The target was the anti-sigma F factor antagonist from Bacillota, a protein that helps regulate sporulation. Its site comprised a strand near the N-terminus, a neighbouring helix and the adjoining loops.

Target sequence: MATEYQVENRTLYVRLDGELDHHLAERVRHKCDVILKSYPIRDIEFDFKNTGFMDSSGVGMILGRYKQLKPLGGTVSVVNVNDVVKRIVHMAGLHKIINER

Starting binder, a 125-residue nanobody: DVQLVESGGGLVQPGGSLRLSCAASGFTFSSYAMGWFRQAPGKEREFIGAISRDGVSVYYAISERGRFTISRDNSKNTLYLQMNSLRPEDTAVYYCAANDDDWISNDDSRNYDYWGQGTLVTVSS

Computed backbone of the complex, before any changes:
Amino acid sequence: MATEYQVENRTLYVRLDGELDHHLAERVRHKCDVILKSYPIRDIEFDFKNTGFMDSSGVGMILGRYKQLKPLGGTVSVVNVNDVVKRIVHMAGLHKIINER
Amino acid sequence: DVQLVESGGGLVQPGGSLRLSCAASGFTFSSYAMGWFRQAPGKEREFIGAISRDGVSVYYAISERGRFTISRDNSKNTLYLQMNSLRPEDTAVYYCAANDDDWISNDDSRNYDYWGQGTLVTVSS
């Protein structure tokens, strides 16, 4: 399976595929950067339905998107997180700056 | 001599499924991002989505979210479009196209270097 990207209005939807480790995080960062140049994106939503774990690289990638969108008044959201990912989000302090749904 | 040849089109009932293939030759397939477009009668060509050269990143147009799946097999030089839950409005000629820039969000048909001749999909009403 592949990581899937879609823009609707000003929201970029990213469905992650597999563990959000260093390799996936770098790939997602790059593709997000290219898409943000193509479309006027305000918000990004990461879908963790097919992602059961992330490491510090994944946390950093999400934080980087938050920093990228904050000057635009935009938001970062995560959805379909399991208990493991939810715990990582909270331990890393991401819950203070992103939306969980 | 570069060729892209679509196949798998045909007549299908609403709610049905089809899998389109796009066989590539004459260029280094794995160096190209690949896109799918379609053109319904009397309409402009519409971007469906694109897949990165390595096959691990896919961009979809919003109208096709969840019904269509783009994949590729670089060992067979083949691009695929799996279409499910087909509707009469999906009736169109479907084209594959190659872009040597790994820009999967590129929906401008003018930026694709190579094109197939298309395969007709008809979804009966």

Residues are numbered sequentially along each chain, without an antibody numbering scheme. On the target, the strand contributed Thr3 through Glu8, and the helix Arg27, Lys31, Val34, Ile35 and Ser38, with Tyr39 just beyond. All structures and binding outcomes here were computed by a model, and none was measured in an assay.

## Mutant 1: S57P

The starting design was the first incumbent, and its Ser57, in CDR2, rested against target Lys31. Predicted affinity with S57P fell far below the incumbent's. The model could not place the mutant reliably. Proline may have distorted the stretch of CDR2 that paired with the target strand.

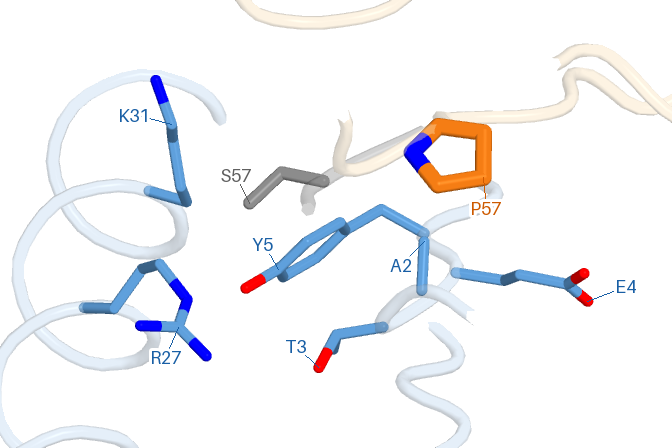
S57P overlaid on the incumbent's pose, with the old side chain gray, the new one orange and target residues, including Tyr5 and Lys31, blue. Here and below, any dashes link polar atoms that lie close in one sampled model; the text goes by what most predictions agree on, which may be fewer bonds.

## Mutant 2: S52G

Ser52 of CDR2 only grazed target Lys31. With S52G in place, the target was predicted to be engaged far less well than by the incumbent. No dependable pose emerged. So faint a contact hardly explained the loss, though glycine may have loosened the loop.

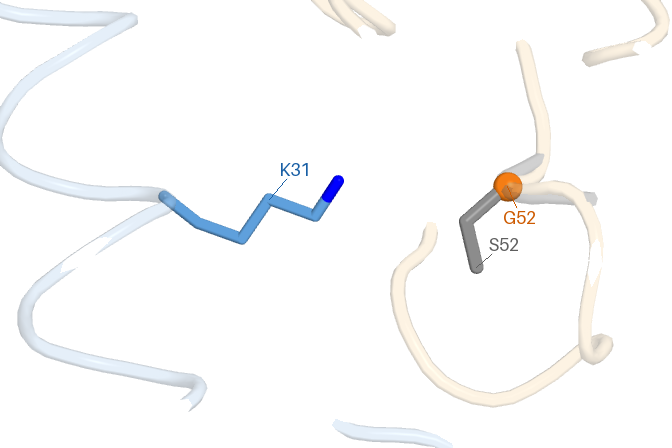
S52G overlaid on the incumbent's pose, beside target Lys31.

## Mutant 3: D102G

Asp102 of CDR3 held target Lys31 through a salt bridge and a backbone hydrogen bond. The model suggested that D102G hindered recognition of the target. The complex was uncertain, but loss of the charge pairing was a likely cause.

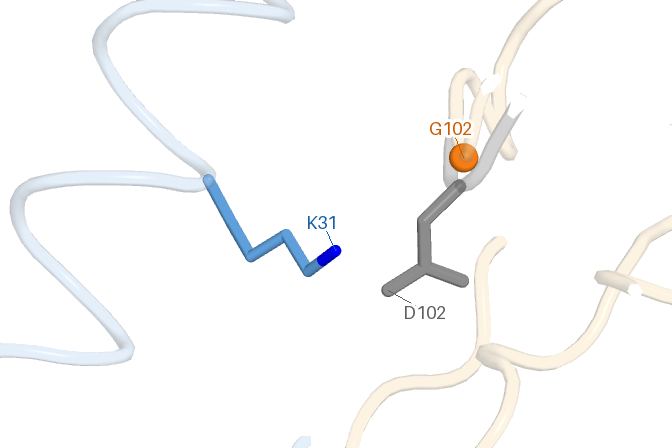
D102G overlaid on the incumbent's pose, beside target Lys31.

## Mutant 4: V56Y

Val56 of CDR2 paired its backbone with target Thr3 and leaned on Arg27. If V56Y went ahead, the incumbent was expected to be far outperformed, so this mutant took its place. Tyr56 kept the same contacts, and binder Ser57 now also touched target Tyr5. The longer side chain may have fitted better along Arg27 and settled the neighbouring backbone.

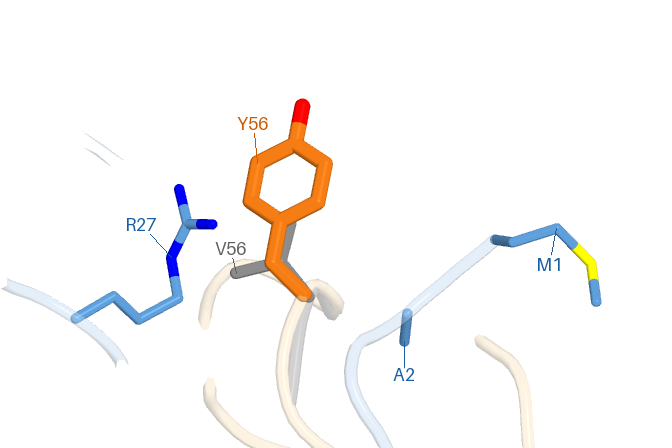
V56Y with target Met1, Ala2 and Arg27.

## Mutant 5: Y59S

In the new incumbent, Tyr59 of CDR2 nestled among target Tyr5, Val7 and Tyr39, hydrogen bonding to the last. Carrying Y59S, the binder was severely impaired in predicted binding. The model found no convincing pose. Serine was probably too small and polar to fill this hydrophobic space between strand and helix.

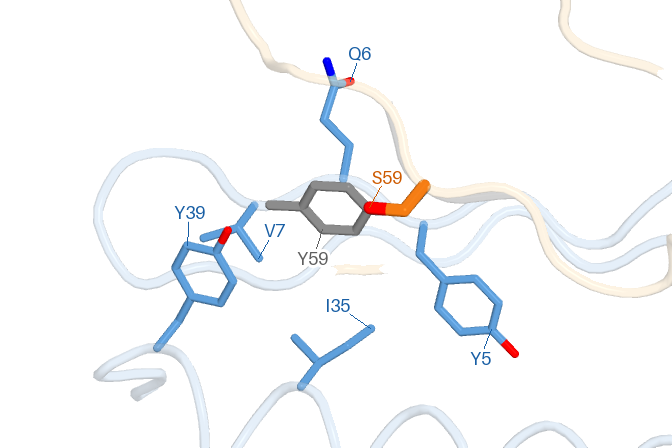
Y59S overlaid on the incumbent's pose, among target Tyr5, Val7, Ile35 and Tyr39.

## Mutant 6: S57T

Binder Ser57 lay against target Tyr5 and Lys31. The computed verdict on S57T was sharply reduced binding. Its placement was unresolved. Threonine keeps the hydroxyl but adds a methyl group, so this result and that for proline suggested little room at this position.

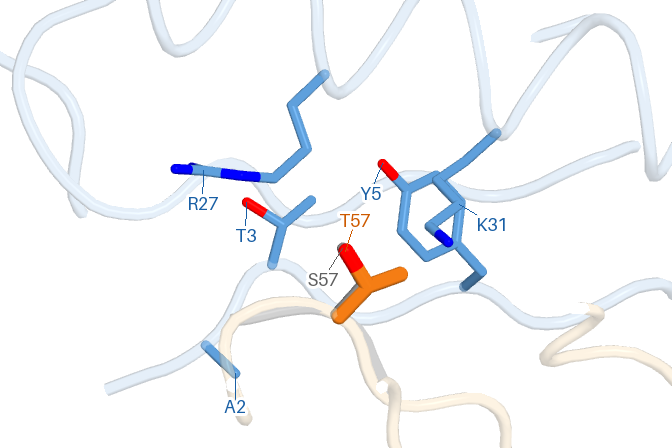
S57T overlaid on the incumbent's pose, near target Tyr5, Arg27 and Lys31.

## Mutant 7: W103V

Trp103 of CDR3 contacted target Val34 and hydrogen bonded to Ser38. Predicted affinity with W103V improved over the incumbent's, and the replacement was carried forward alongside V56Y. Val103 kept the Val34 contact without the hydrogen bond. A compact hydrophobic group may have sat more easily against the helix, although the contacts alone did not explain the gain.

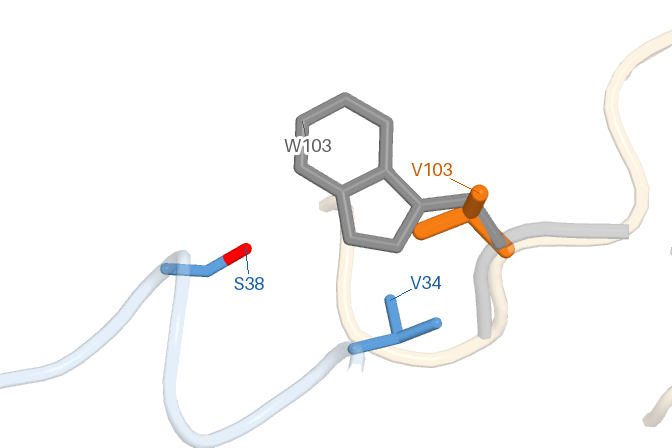
W103V with target Val34 and Ser38.

## Mutant 8: Y59R

Binder Tyr59 still sat against target Tyr5, Val7 and Tyr39. With Y59R in place, modelled engagement was much poorer than the incumbent's. No trustworthy complex resulted. Arginine presumably brought a flexible, charged chain into a patch better suited to a neutral ring.

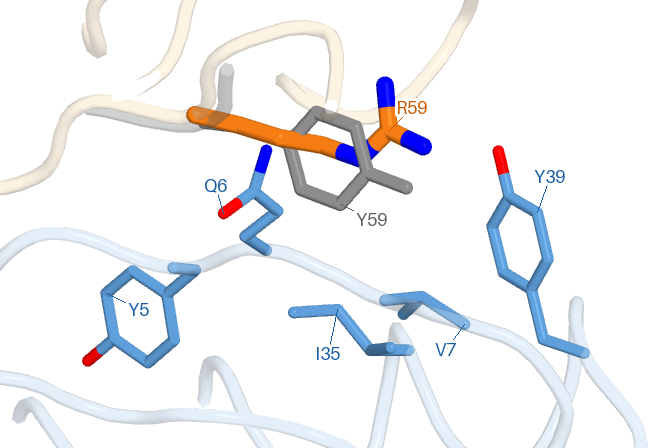
Y59R overlaid on the incumbent's pose, among target Tyr5, Val7, Ile35 and Tyr39.

## Mutant 9: Y59L

Leucine was next substituted for binder Tyr59, the partner of target Tyr5, Val7 and Tyr39. The model suggested that Y59L hindered recognition. Leu59 touched target Tyr5 and Ile35 but no longer Val7 or Tyr39, while binder Ser105 gained packing against target Ile35 and Tyr39 and a hydrogen bond to Ser38. The loss was milder than with serine or arginine, suggesting that hydrophobic bulk did part of the ring's job.

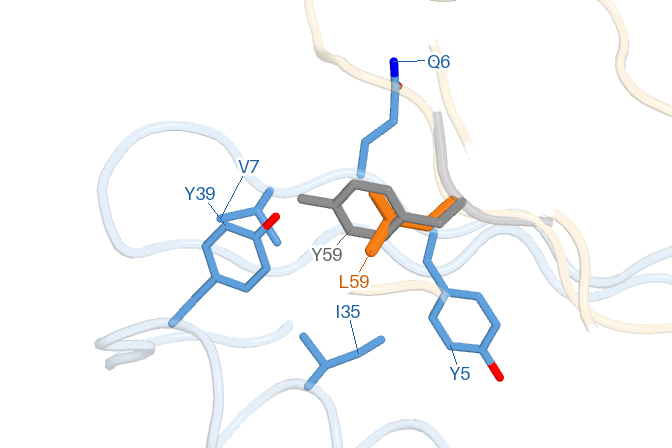
Y59L with target Tyr5, Val7, Ile35 and Tyr39.

## Mutant 10: S52K

Binder Ser52 made only marginal contact with target Lys31. If S52K went ahead, the incumbent was expected to remain by far the better binder. The mutant had no well-defined pose. Lysine could have crowded or repelled Lys31, and since glycine also fared badly, serine may have been supporting the loop's shape.

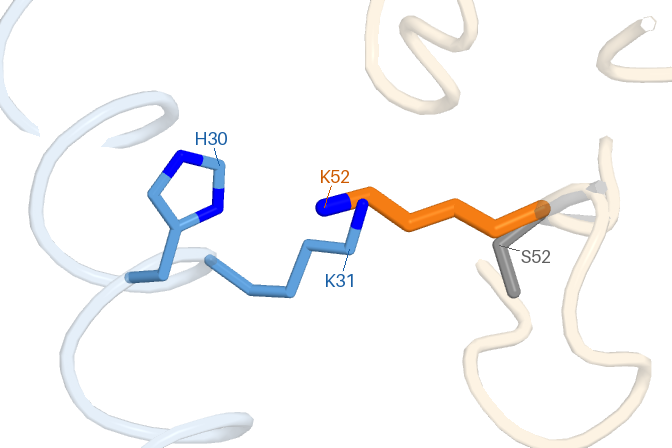
S52K overlaid on the incumbent's pose, near target His30 and Lys31.

## Mutant 11: V58P

Val58 of CDR2 formed backbone-to-backbone hydrogen bonds with target Thr3 and Tyr5. Carrying V58P, the binder was greatly impaired in predicted binding. It could not be positioned with confidence. Proline lacks an amide hydrogen and probably interrupted the strand pairing.

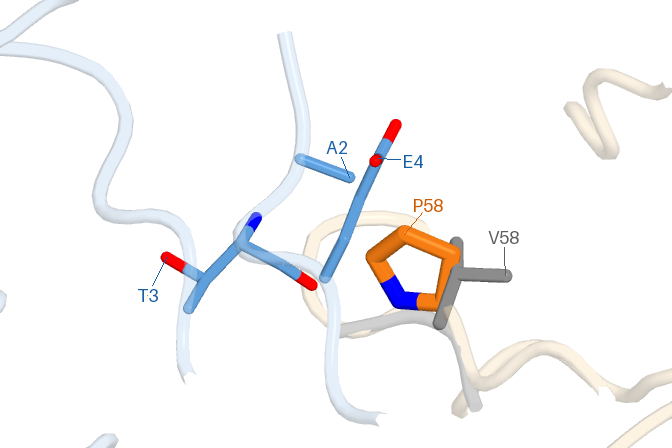
V58P overlaid on the incumbent's pose, along target Ala2, Thr3 and Glu4.

## Mutant 12: D102N

Binder Asp102 still made its salt bridge and backbone hydrogen bond to target Lys31. The computed verdict on D102N was heavily reduced binding. No reliable pose was found. Asparagine is similar in shape but, like glycine, uncharged, which pointed to a need for the negative charge. The contacts did not explain why it cost more than glycine, which was tried on a different incumbent.

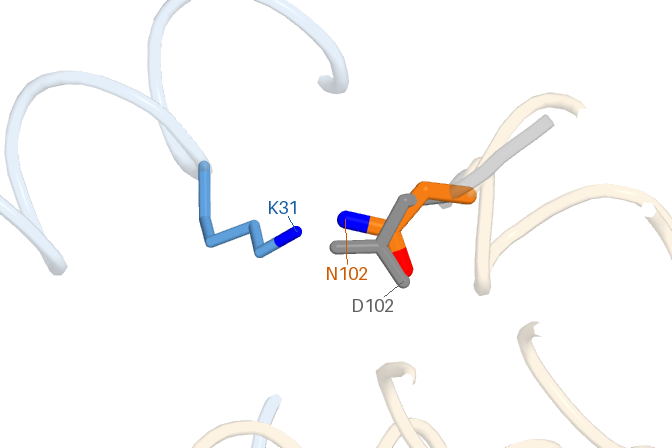
D102N overlaid on the incumbent's pose, beside target Lys31.

## Mutant 13: I104H

Ile104 of CDR3 pressed against target Tyr5. Predicted affinity with I104H was greatly diminished versus the incumbent's. His104 made no consistent contact with the target, and binder Ser57 and Asp102 both lost their hold on target Lys31. The hydrophobic isoleucine may therefore have braced the surrounding interface in a way the more polar ring could not.

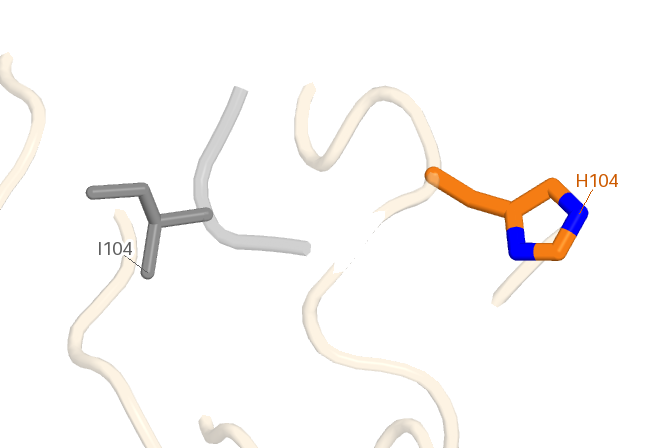
I104H, with the incumbent overlaid on the mutant's pose and no target residue near enough to draw.

## Mutant 14: V58F

Binder Val58 met target Thr3 and Tyr5 through its backbone. With V58F in place, the target was predicted to be engaged far more weakly than by the incumbent. The pose was left in doubt. Phenylalanine can make the same backbone bonds, so its bulk was the likelier problem.

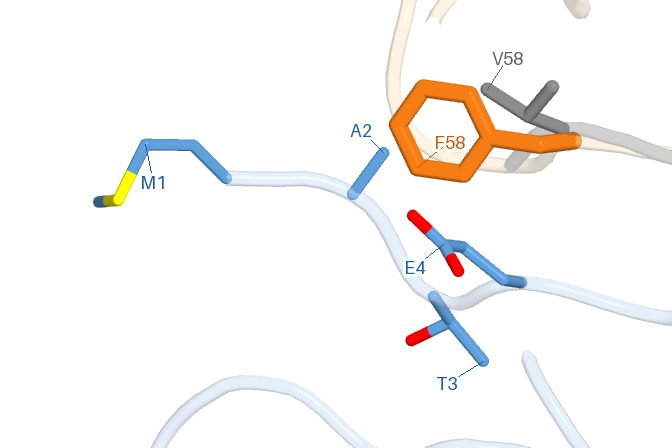
V58F overlaid on the incumbent's pose, along target Met1 through Glu4.

## Mutant 15: S105K

Ser105 of CDR3 made a backbone hydrogen bond to target Tyr39. The model suggested that S105K weakened recognition. Lys105 lay against target Ile35 and Tyr39 without that bond, and binder Tyr59 gained a contact with target Gln6. The added packing apparently did not make up for losing the bond and placing a charge by a hydrophobic surface.

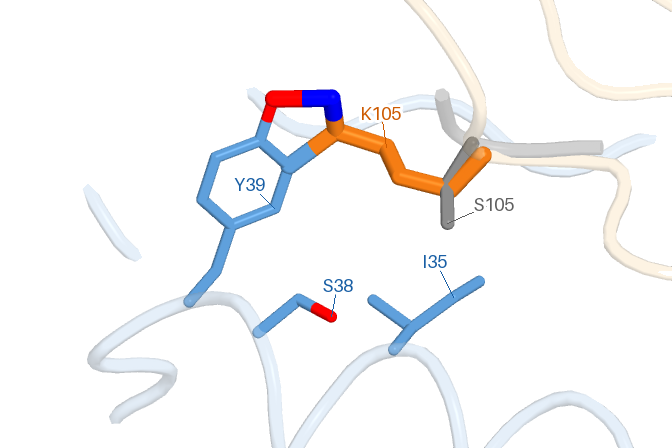
S105K with target Ile35, Ser38 and Tyr39.

## Mutant 16: Y56Q

Binder Tyr56 paired with the backbone of target Thr3 and rested on Arg27. If Y56Q went ahead, the incumbent was expected to be roughly matched, and tyrosine was retained. Gln56 preserved those contacts and added a hydrogen bond to Arg27. An aromatic ring thus seemed unnecessary, and what tyrosine and glutamine shared may have been a longer reach than valine.

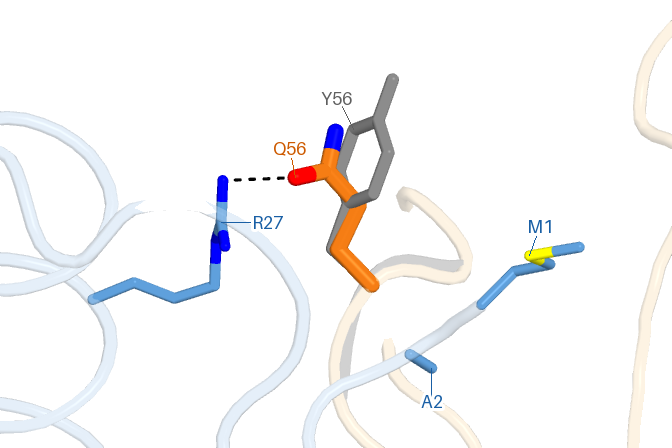
Y56Q with target Met1, Ala2 and Arg27.

## Mutant 17: V58Y

Here tyrosine replaced binder Val58, the backbone partner of target Thr3 and Tyr5. Carrying V58Y, the binder was predicted to bind far worse than the incumbent. The model settled on no clear pose. As with phenylalanine, a large ring probably crowded the target's N-terminal segment.

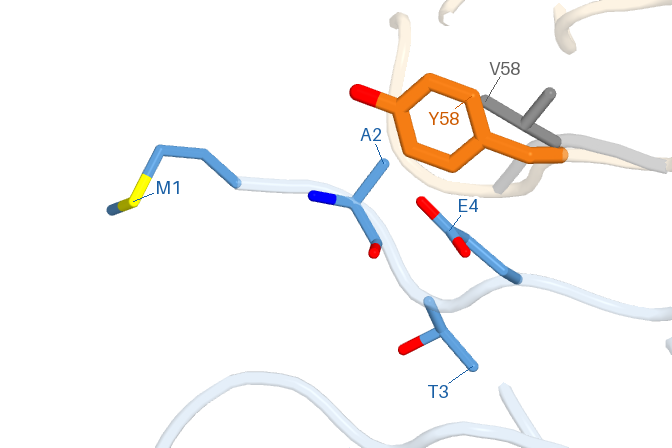
V58Y overlaid on the incumbent's pose, along target Met1 through Glu4.

## The best design and the target's preferences

The best design was mutant 7, carrying V56Y/W103V, with predicted binding far better than the start's and a confidently modelled interface.

Final sequence: DVQLVESGGGLVQPGGSLRLSCAASGFTFSSYAMGWFRQAPGKEREFIGAISRDGYSVYYAISERGRFTISRDNSKNTLYLQMNSLRPEDTAVYYCAANDDDVISNDDSRNYDYWGQGTLVTVSS

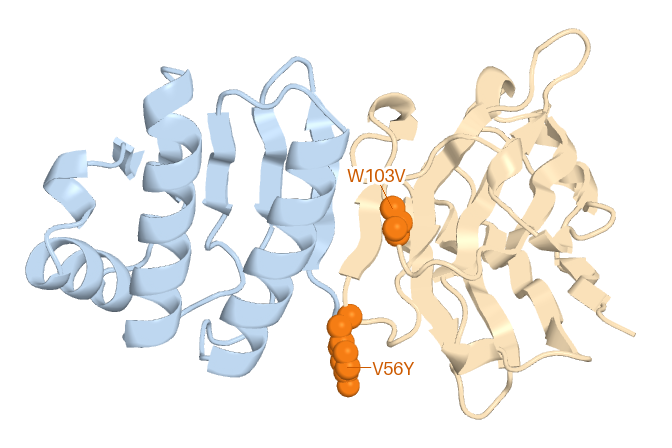
The whole final complex, with the target pale blue, the binder pale orange and the V56Y/W103V side chains as orange spheres.

The predictions favored a binder that paired with the target's strand while gripping the adjacent helix. Binder residues 56, 58 and 60 bonded backbone to backbone with target Thr3 and Tyr5. Framework Ala61, Ile62 and Arg65 extended the interface to target Gln6 and Glu8, though no framework position was varied.

In CDR2, the model preferred tyrosine or glutamine at 56 against target Arg27, small serines at 52 and 57, a compact valine at 58, and tyrosine at 59 among target Tyr5, Val7 and Tyr39. In CDR3, it preferred a negative Asp102 opposite target Lys31, valine over tryptophan at 103 beside target Val34, a hydrophobic Ile104 on target Tyr5, and Ser105 by target Tyr39.

The predictions argued against proline in the pairing segment, extra bulk at 57 or 58, glycine or lysine at 52, loss of the ring at 59 or the charge at 102, histidine at 104 and lysine at 105.